The starting design is an 86-residue helical minibinder that lays its second helix across a patch of loops and strands on a cupin domain-containing protein from Hyphobacterium. Every structure and binding verdict here is a prediction from a modeled interface, not a measurement.

Target: MKTKVSITEKHALFDERWSPKIIAGLDNYDVKIAKVEGEFVWHKHDDEDEFFLVTKGRLRLELEARDDVVLDEGEIYVVPAGLQHRPVALPYAEIMMIERRGVVNTGDAGHERAVIAKRL

Starting binder: NEVAAEIIASYIAQFRELEPDVPESMVNAARWALQIFAAQFAHRNPGIRDPEEYRRRLRRFLLEKLIEFLRRSGFSRAARAFERES

Folding the sequences together gives this model.
């Protein structure tokens, strides 16, 4: 059943850093939120763009061979497919990402330690 | 992908064992990074038909990525422990 989602209320449900949570679906994409602090790893997604929105705090996206992009609250950036990037929270951020759905979660939270984000 | 989930859970458990005082945020970051790299592996290798070959290659790829993560994150002793297992 589809319902309205409050990003603020969903963030109140967890404290984990670097632990993305799925809060909605859009076709074959997941809408995810995360609390992030410090640096992540350099990585890329070969065949998909990656949408970032900052909902609290500040995030710097370091990009391979390009100027960094700094996102403040309410700002978005789409990292194109194939571009190496590293998210860096300055020093803490709450972010939303939209990306193609990954490993399927069975819905049995206690049974399967899925490699994909938990649904909230 | 259950194969990736099993491999990642196993490596994360080993990381925790080697570094019992590691912050949970760092474990989460490692797990998330391995999930991204597992998806990358799957995208790059659609033609592997043998499930055991797929598992073996995925395990090696993720091990290499974990070692890189550990070295960059300051866990050199854990990184060397994983290298001895490969």
């Amino acid at each position: 059943m589809k319902t309205k989602v409050s990003i603020t209320e969903k963030h109140a449900l967890f404290d984990e850093r670097w632990s993305p949570k799925i809060i909605a679906g859009l076709d074959n994409y997941d809408v995810k939120i995360a609390k992030v602090e410090g640096e992540f790893v350099w990585h890329k997604h070969d065949d998909e763009d990656e949408f970032f929105l900052v909902t609290k705090g500040r995030l710097r996206l370091e990009l391979e061979a390009r100027d960094d992009v700094v996102l403040d609250e309410g700002e978005i950036y789409v990292v194109p497919a194939g571009l190496q990037h590293r998210p860096v929270a300055l020093p803490y951020a709450e972010i939303m990402m939209i990306e193609r759905r990954g490993v399927v979660n069975t819905g049995d939270a206690g049974h399967e330690r899925a490699v994909i984000a938990k649904r909230l | 992908n259950e194969v990736a989930a099993e491999i990642i859970a196993s490596y994360i458990a080993q990381f925790r064992e080697l570094e019992p005082d590691v912050p949970e945020s760092m474990v989460n970051a490692a797990r998330w990074a391995l999930q991204i790299f597992a998806a990358q592996f799957a995208h790059r290798n659609p033609g592997i038909r043998d499930p055991e070959e797929y598992r073996r290659r995925l395990r090696r790829f993720l091990l290499e990525k974990l070692i890189e993560f550990l070295r960059r994150s300051g866990f050199s002793r854990a990184a060397r422990a994983f290298e001895r297992e490969s």

Along helix 2, the binder's S25, N28 and A29 meet the target around R17 and W18. Binder W32 sits among target W18, P20, A34, F40 and M97, while binder A33, I36 and F37 follow the target loop from F40 to H45. Further along, binder H43 and R44 face the target's acidic D46 and D47. Helix 1 reaches target V115, and helix 3 rests F69 on target V41. Each candidate adds mutations to the template, the best design so far.

The predicted affinity class for V27L/Q35G is improved. Binder position 27 has no steady contact before or after. Q35 forms a hydrogen bond with the backbone of target V115, which glycine only grazes, but binder R31 now settles against that valine, while binder A29 loses target F40. Removing the glutamine may let the helix seat differently, though neither mutation can be credited alone. This becomes the template.

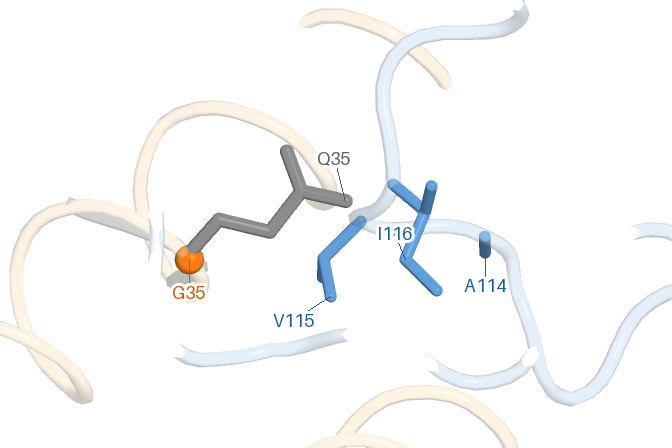
Q35G beside target A114, V115 and I116, with the old side chain in gray, the new residue in orange and the target in blue. Here and below, any dashes link polar atoms that lie close in one sampled model; the discussion ignores those that don't recur across predictions.

What is modeled next is A5V/A29M, and it appears to enhance binding. Binder V5 reaches target V115, as binder I8 and R31 let go of it. M29 keeps the alanine's contact with target W18 and extends to F40. A flexible, nonpolar methionine suits the space between aromatic rings, a plausible source of the gain. Both mutations are carried forward.

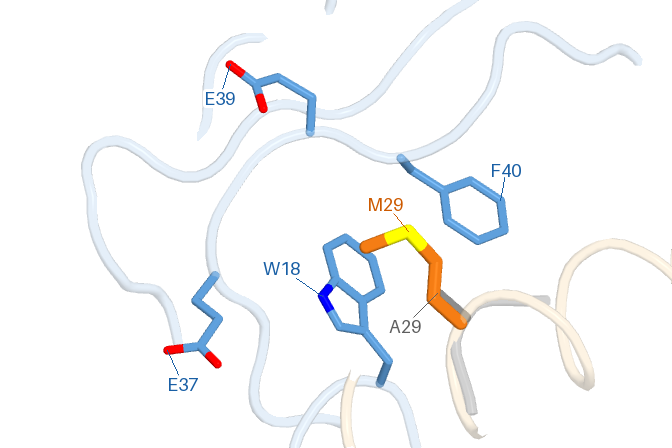
A29M with target W18, E37, E39 and F40.

Owing to W32L/F69D, the complex is predicted to weaken sharply, and the binder can no longer be placed reliably. In the template, W32 spreads its broad ring across a largely hydrophobic pocket and F69 covers target V41. Leucine would fill less of the pocket, and aspartate would put a charge against the valine. Either could be costly, and neither is kept.

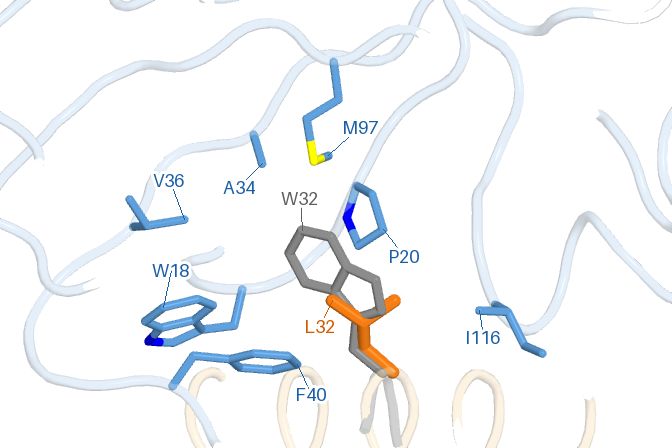
W32L laid onto the template's pose, among target W18, P20, A34, F40 and M97.

Next to the template, the N28D/F37I candidate is expected to bind far worse, and its position on the target is uncertain. Binder N28 lies against target W18 and hydrogen-bonds to the backbone of R17, but aspartate lacks asparagine's donor group. At binder position 37, a branched side chain replaces the flat ring that meets target V41 and H43. The two possible losses cannot be separated.

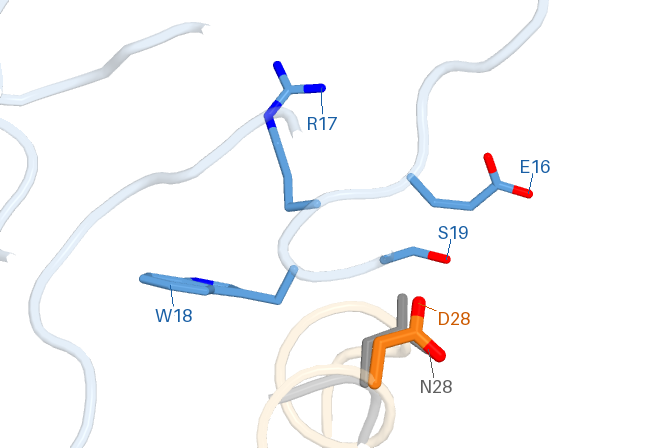
N28D laid onto the template's pose, near target E16, R17, W18 and S19.

If R72Q/S73F is applied to the binder, predicted binding goes up. On helix 3, R72 only brushes target W42 and S73 has no lasting partner. Afterward, Q72 hydrogen-bonds to target E39 and the backbone of F40, while F73 leans on E39. The ring probably covers the nonpolar stem of that glutamate, a surface that serine seems too short to reach. The pair joins the template.

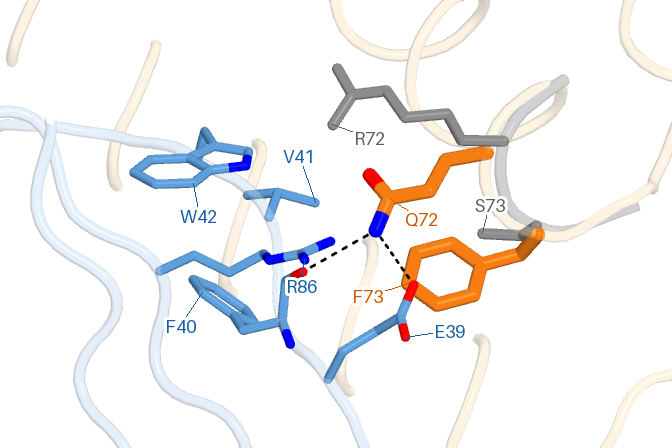
R72Q/S73F with target E39, F40, V41, W42 and R86.

If F37W/F73W is made, modeled binding is likely to be poorer. Binder W37 retains target V41 but not target H43. W73 still lies on target E39, yet its neighbor Q72 loses the bond to the target's F40 backbone. Both sites stay aromatic, so the larger rings may simply fit less well. The template keeps its phenylalanines.

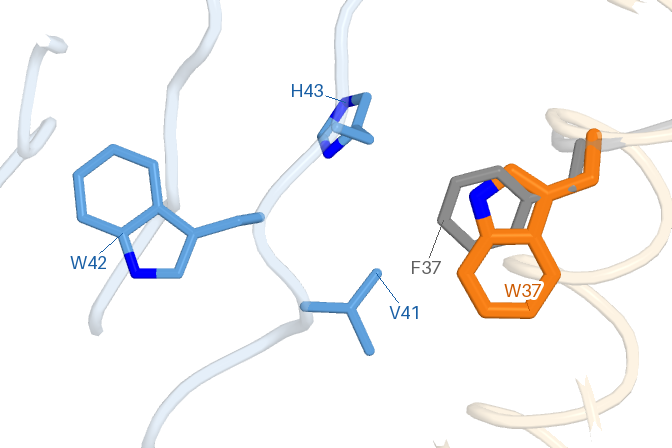
F37W with target V41, W42 and H43.

For N1D/R49T, the predicted affinity class is unaltered. In the template, N1 makes a backbone hydrogen bond with target H111 and rests on E112, whereas D1 merely skims target V103. Binder W32 also loses target I116, and position 49 stays out of steady contact. These peripheral interactions seem to count for little, and the template stands.

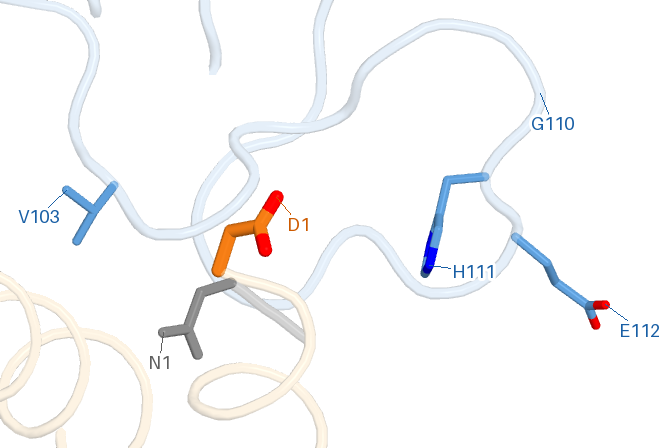
N1D with target V103, G110, H111 and E112.

Modeling R31G/F37Y suggests that it impairs binding. Binder position 31 trades a glancing contact with target I116 for one with V115. Y37 keeps target V41 and bonds to the backbone of W42, but leaves target H43. Elsewhere, binder R16 comes near the like-charged target R113. Glycine may loosen the helix, or the added hydroxyl may displace the ring. The new hydrogen bond does not earn this candidate a place.

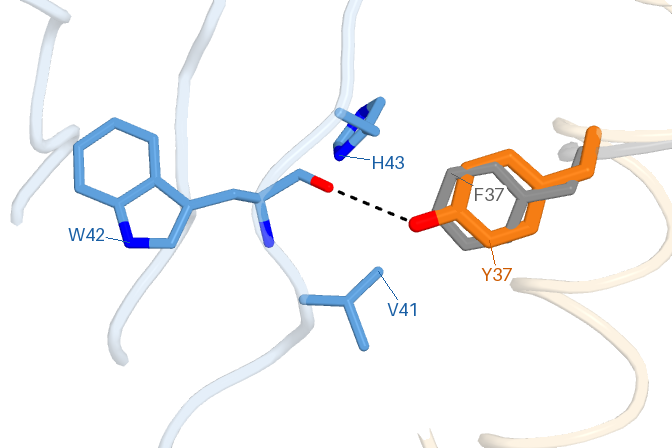
F37Y with target V41, W42 and H43.

With A33F/H43N, the computed complex weakens greatly. The small binder A33 fits against target F40 and V41, while F33 touches only V41. Binder N43 abandons the histidine's contacts with target D46 and D47, including a hydrogen bond, for V103. Binder S25 and F37 lose their partners too, although Q72 and F73 pick up target V41. Changes this widespread suggest that a bulky ring pushes helix 2 out of place, with the lost polar contacts perhaps adding to the cost.

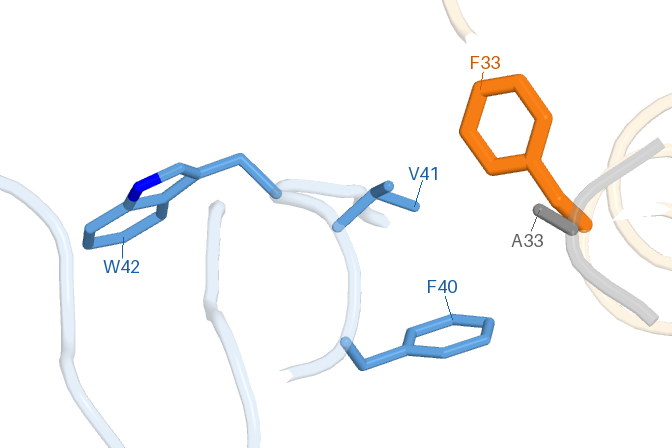
A33F with target F40, V41 and W42.

Compared with the template, W32H/Q72Y is predicted to bind much worse, with no dependable docking arrangement. Histidine is aromatic, but it is smaller and more polar than tryptophan and probably a poor match for the pocket around target W18 and F40. Tyrosine at binder position 72 may also be awkward where glutamine meets target E39 and F40.

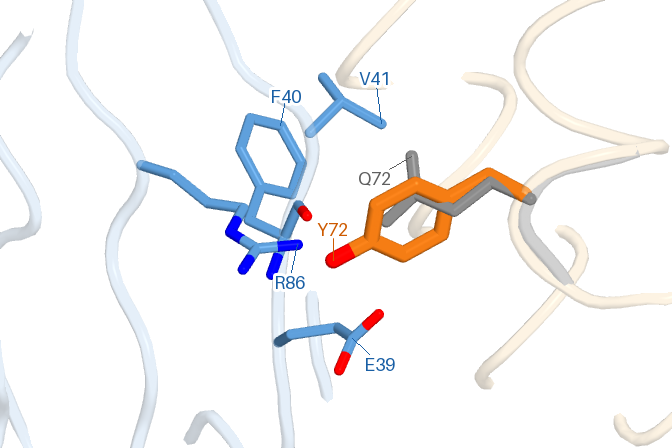
Q72Y laid onto the template's pose, near target E39, F40, V41 and R86.

Apply Q72M/F73N, and predicted binding goes down steeply. Neither new residue holds a steady contact, and the binder shifts on the target. Methionine cannot reproduce glutamine's hydrogen bonds, and asparagine offers little of the surface that phenylalanine lays on target E39. Together they appear to release this end of helix 3, so the candidate is dropped.

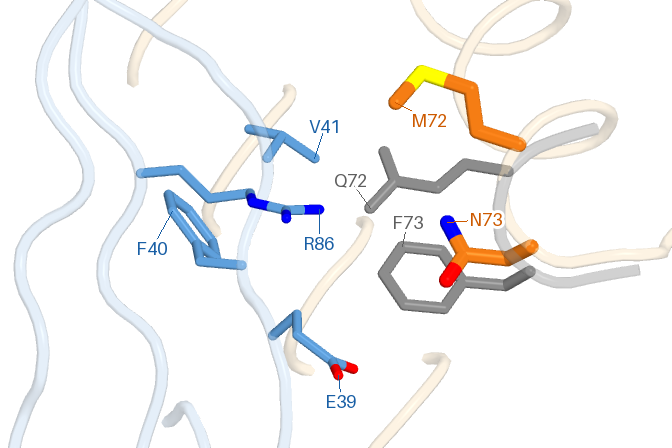
Q72M/F73N with target E39, F40, V41 and R86.

If A39L/R44L is made, binding is expected to be poorer. Binder A39 has only a faint contact with target E112, and L39 finds no regular partner. Binder R44 forms a salt bridge with target D46, despite the nearby positive K44, while L44 hardly reaches the aspartate. Losing the charge pair is the likeliest explanation, though it is not tested alone.

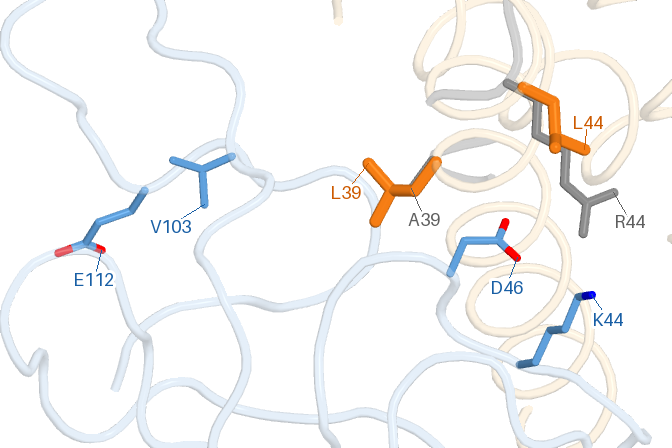
A39L/R44L with target K44, D46, V103 and E112.

The computed affinity class for A4V/V5L is unaltered. Binder position 4 gives up a light touch on target E112, position 5 comes away from V115, and binder W32 loses target I116. That these contacts can go at no clear cost suggests that the start of helix 1 bears little of the load. The template is retained.

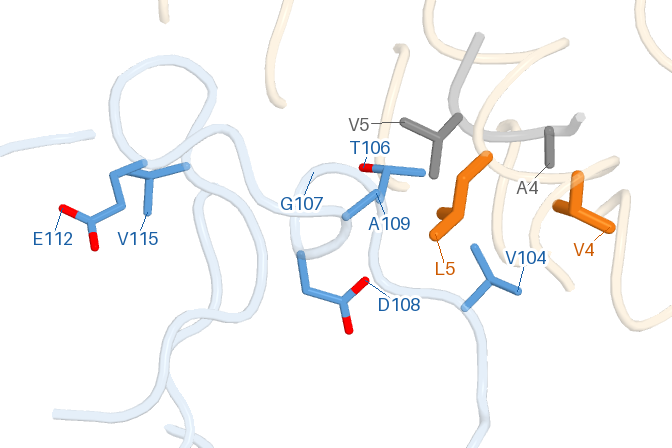
A4V/V5L with target residues including V104, T106, E112 and V115.

The model for A33K/R49D appears to show severely impaired binding. Binder position 49 again has no steady contact, which points toward position 33. Lysine keeps target V41 but loses F40, while binder S25 separates from target R17 and binder F37 from target V41. This echoes A33F. Two chemically different large residues accompany much the same disruption, so size is probably the problem.

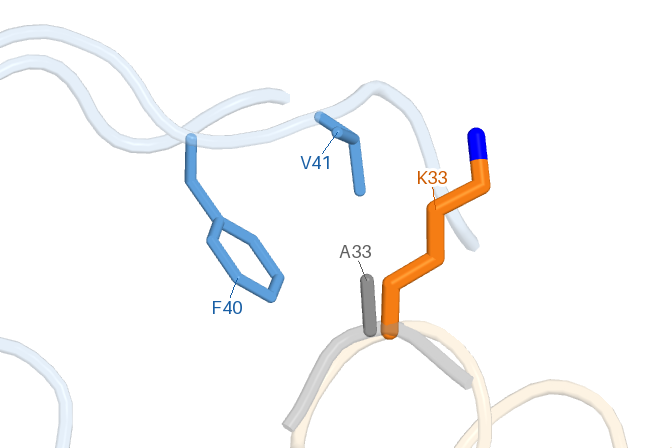
A33K with target F40 and V41.

Owing to W32L/I36N, the complex is expected to weaken drastically, and no trustworthy pose emerges. Leucine again shrinks the side chain in the tryptophan's pocket. One helical turn away, asparagine puts a polar amide where binder I36 nestles against target F40, H43 and H45. The pair probably erodes one continuous hydrophobic patch.

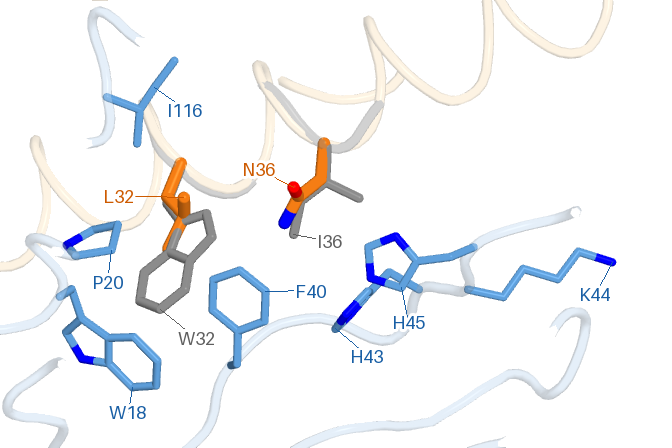
W32L/I36N laid onto the template's pose, among target W18, P20, F40, H43 and H45.

Set against the template, R49K/Q72R is predicted to bind about equally well. Binder K49 stays off the target. R72 forfeits the glutamine's hydrogen bonds and sits near the positive target R86, with little apparent penalty. Since this restores the original arginine while keeping F73, it suggests that S73F supplies most of the earlier gain on helix 3. The template stays as it is.

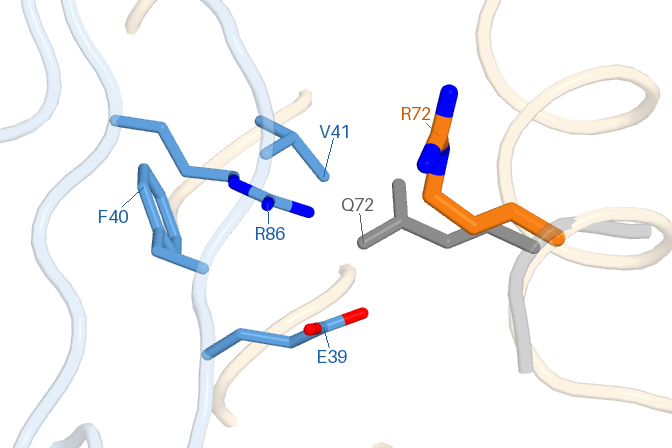
Q72R with target E39, F40, V41 and R86.

If A39E/Q40E is applied to the binder, predicted binding stays roughly flat. Both original residues only graze the target. The new binder E39 lies along target G102, V103 and V104 and hydrogen-bonds to the backbone of both valines. Meanwhile, binder E40 puts a negative charge near target D46, and binder F37 loses target H43. The gains and losses may cancel, and neither mutation is kept.

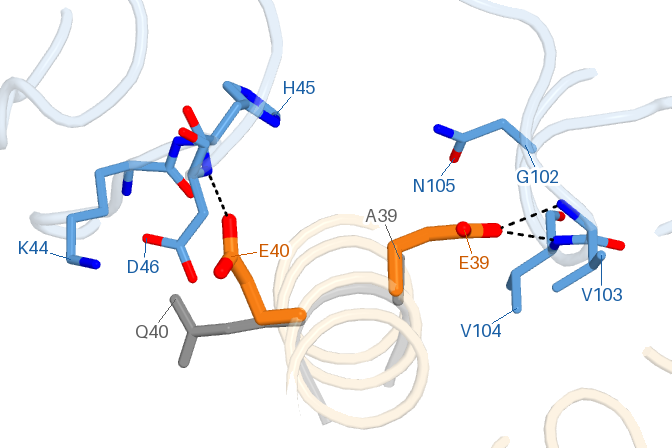
A39E/Q40E with target K44, D46, G102, V103 and V104.

The best design overall carries A5V/V27L/A29M/Q35G/R72Q/S73F. It is predicted to bind far better than the starting design, and its interface is modeled with confidence.

Final binder: NEVAVEIIASYIAQFRELEPDVPESMLNMARWALGIFAAQFAHRNPGIRDPEEYRRRLRRFLLEKLIEFLRQFGFSRAARAFERES

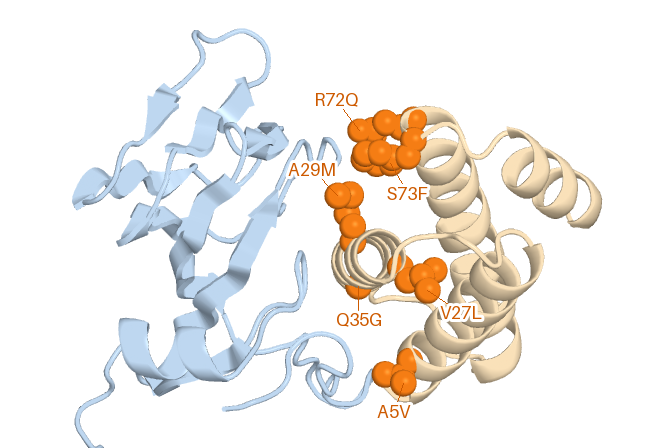
The final complex, with the target in pale blue, the binder in pale orange and the side chains that differ from the start as orange spheres.

The predictions favor a binder whose second helix fits closely over target W18 and the loop from F40 to H45. At its center they prefer tryptophan at binder position 32, a small alanine at 33, nonpolar isoleucine at 36 and phenylalanine at 37. Beside this core, binder N28 offers an amide to the backbone of target R17, and M29 spans target W18 and F40. Toward the end of the helix, binder H43 and R44 supply a hydrogen bond and a positive charge to the target's D47 and D46. On helix 3, the models favor phenylalanines at 69 and 73, against target V41 and E39, while position 72 accepts glutamine or arginine. The binder's first few residues appear more forgiving.

Because the mutations come in pairs, these preferences are inferences. Taken together, the predictions argue against shrinking binder W32, adding bulk at 33, or replacing F37, even with another aromatic residue. They also disfavor polar side chains at binder positions 36, 69 and 73, and giving up the salt bridge from binder R44 to target D46.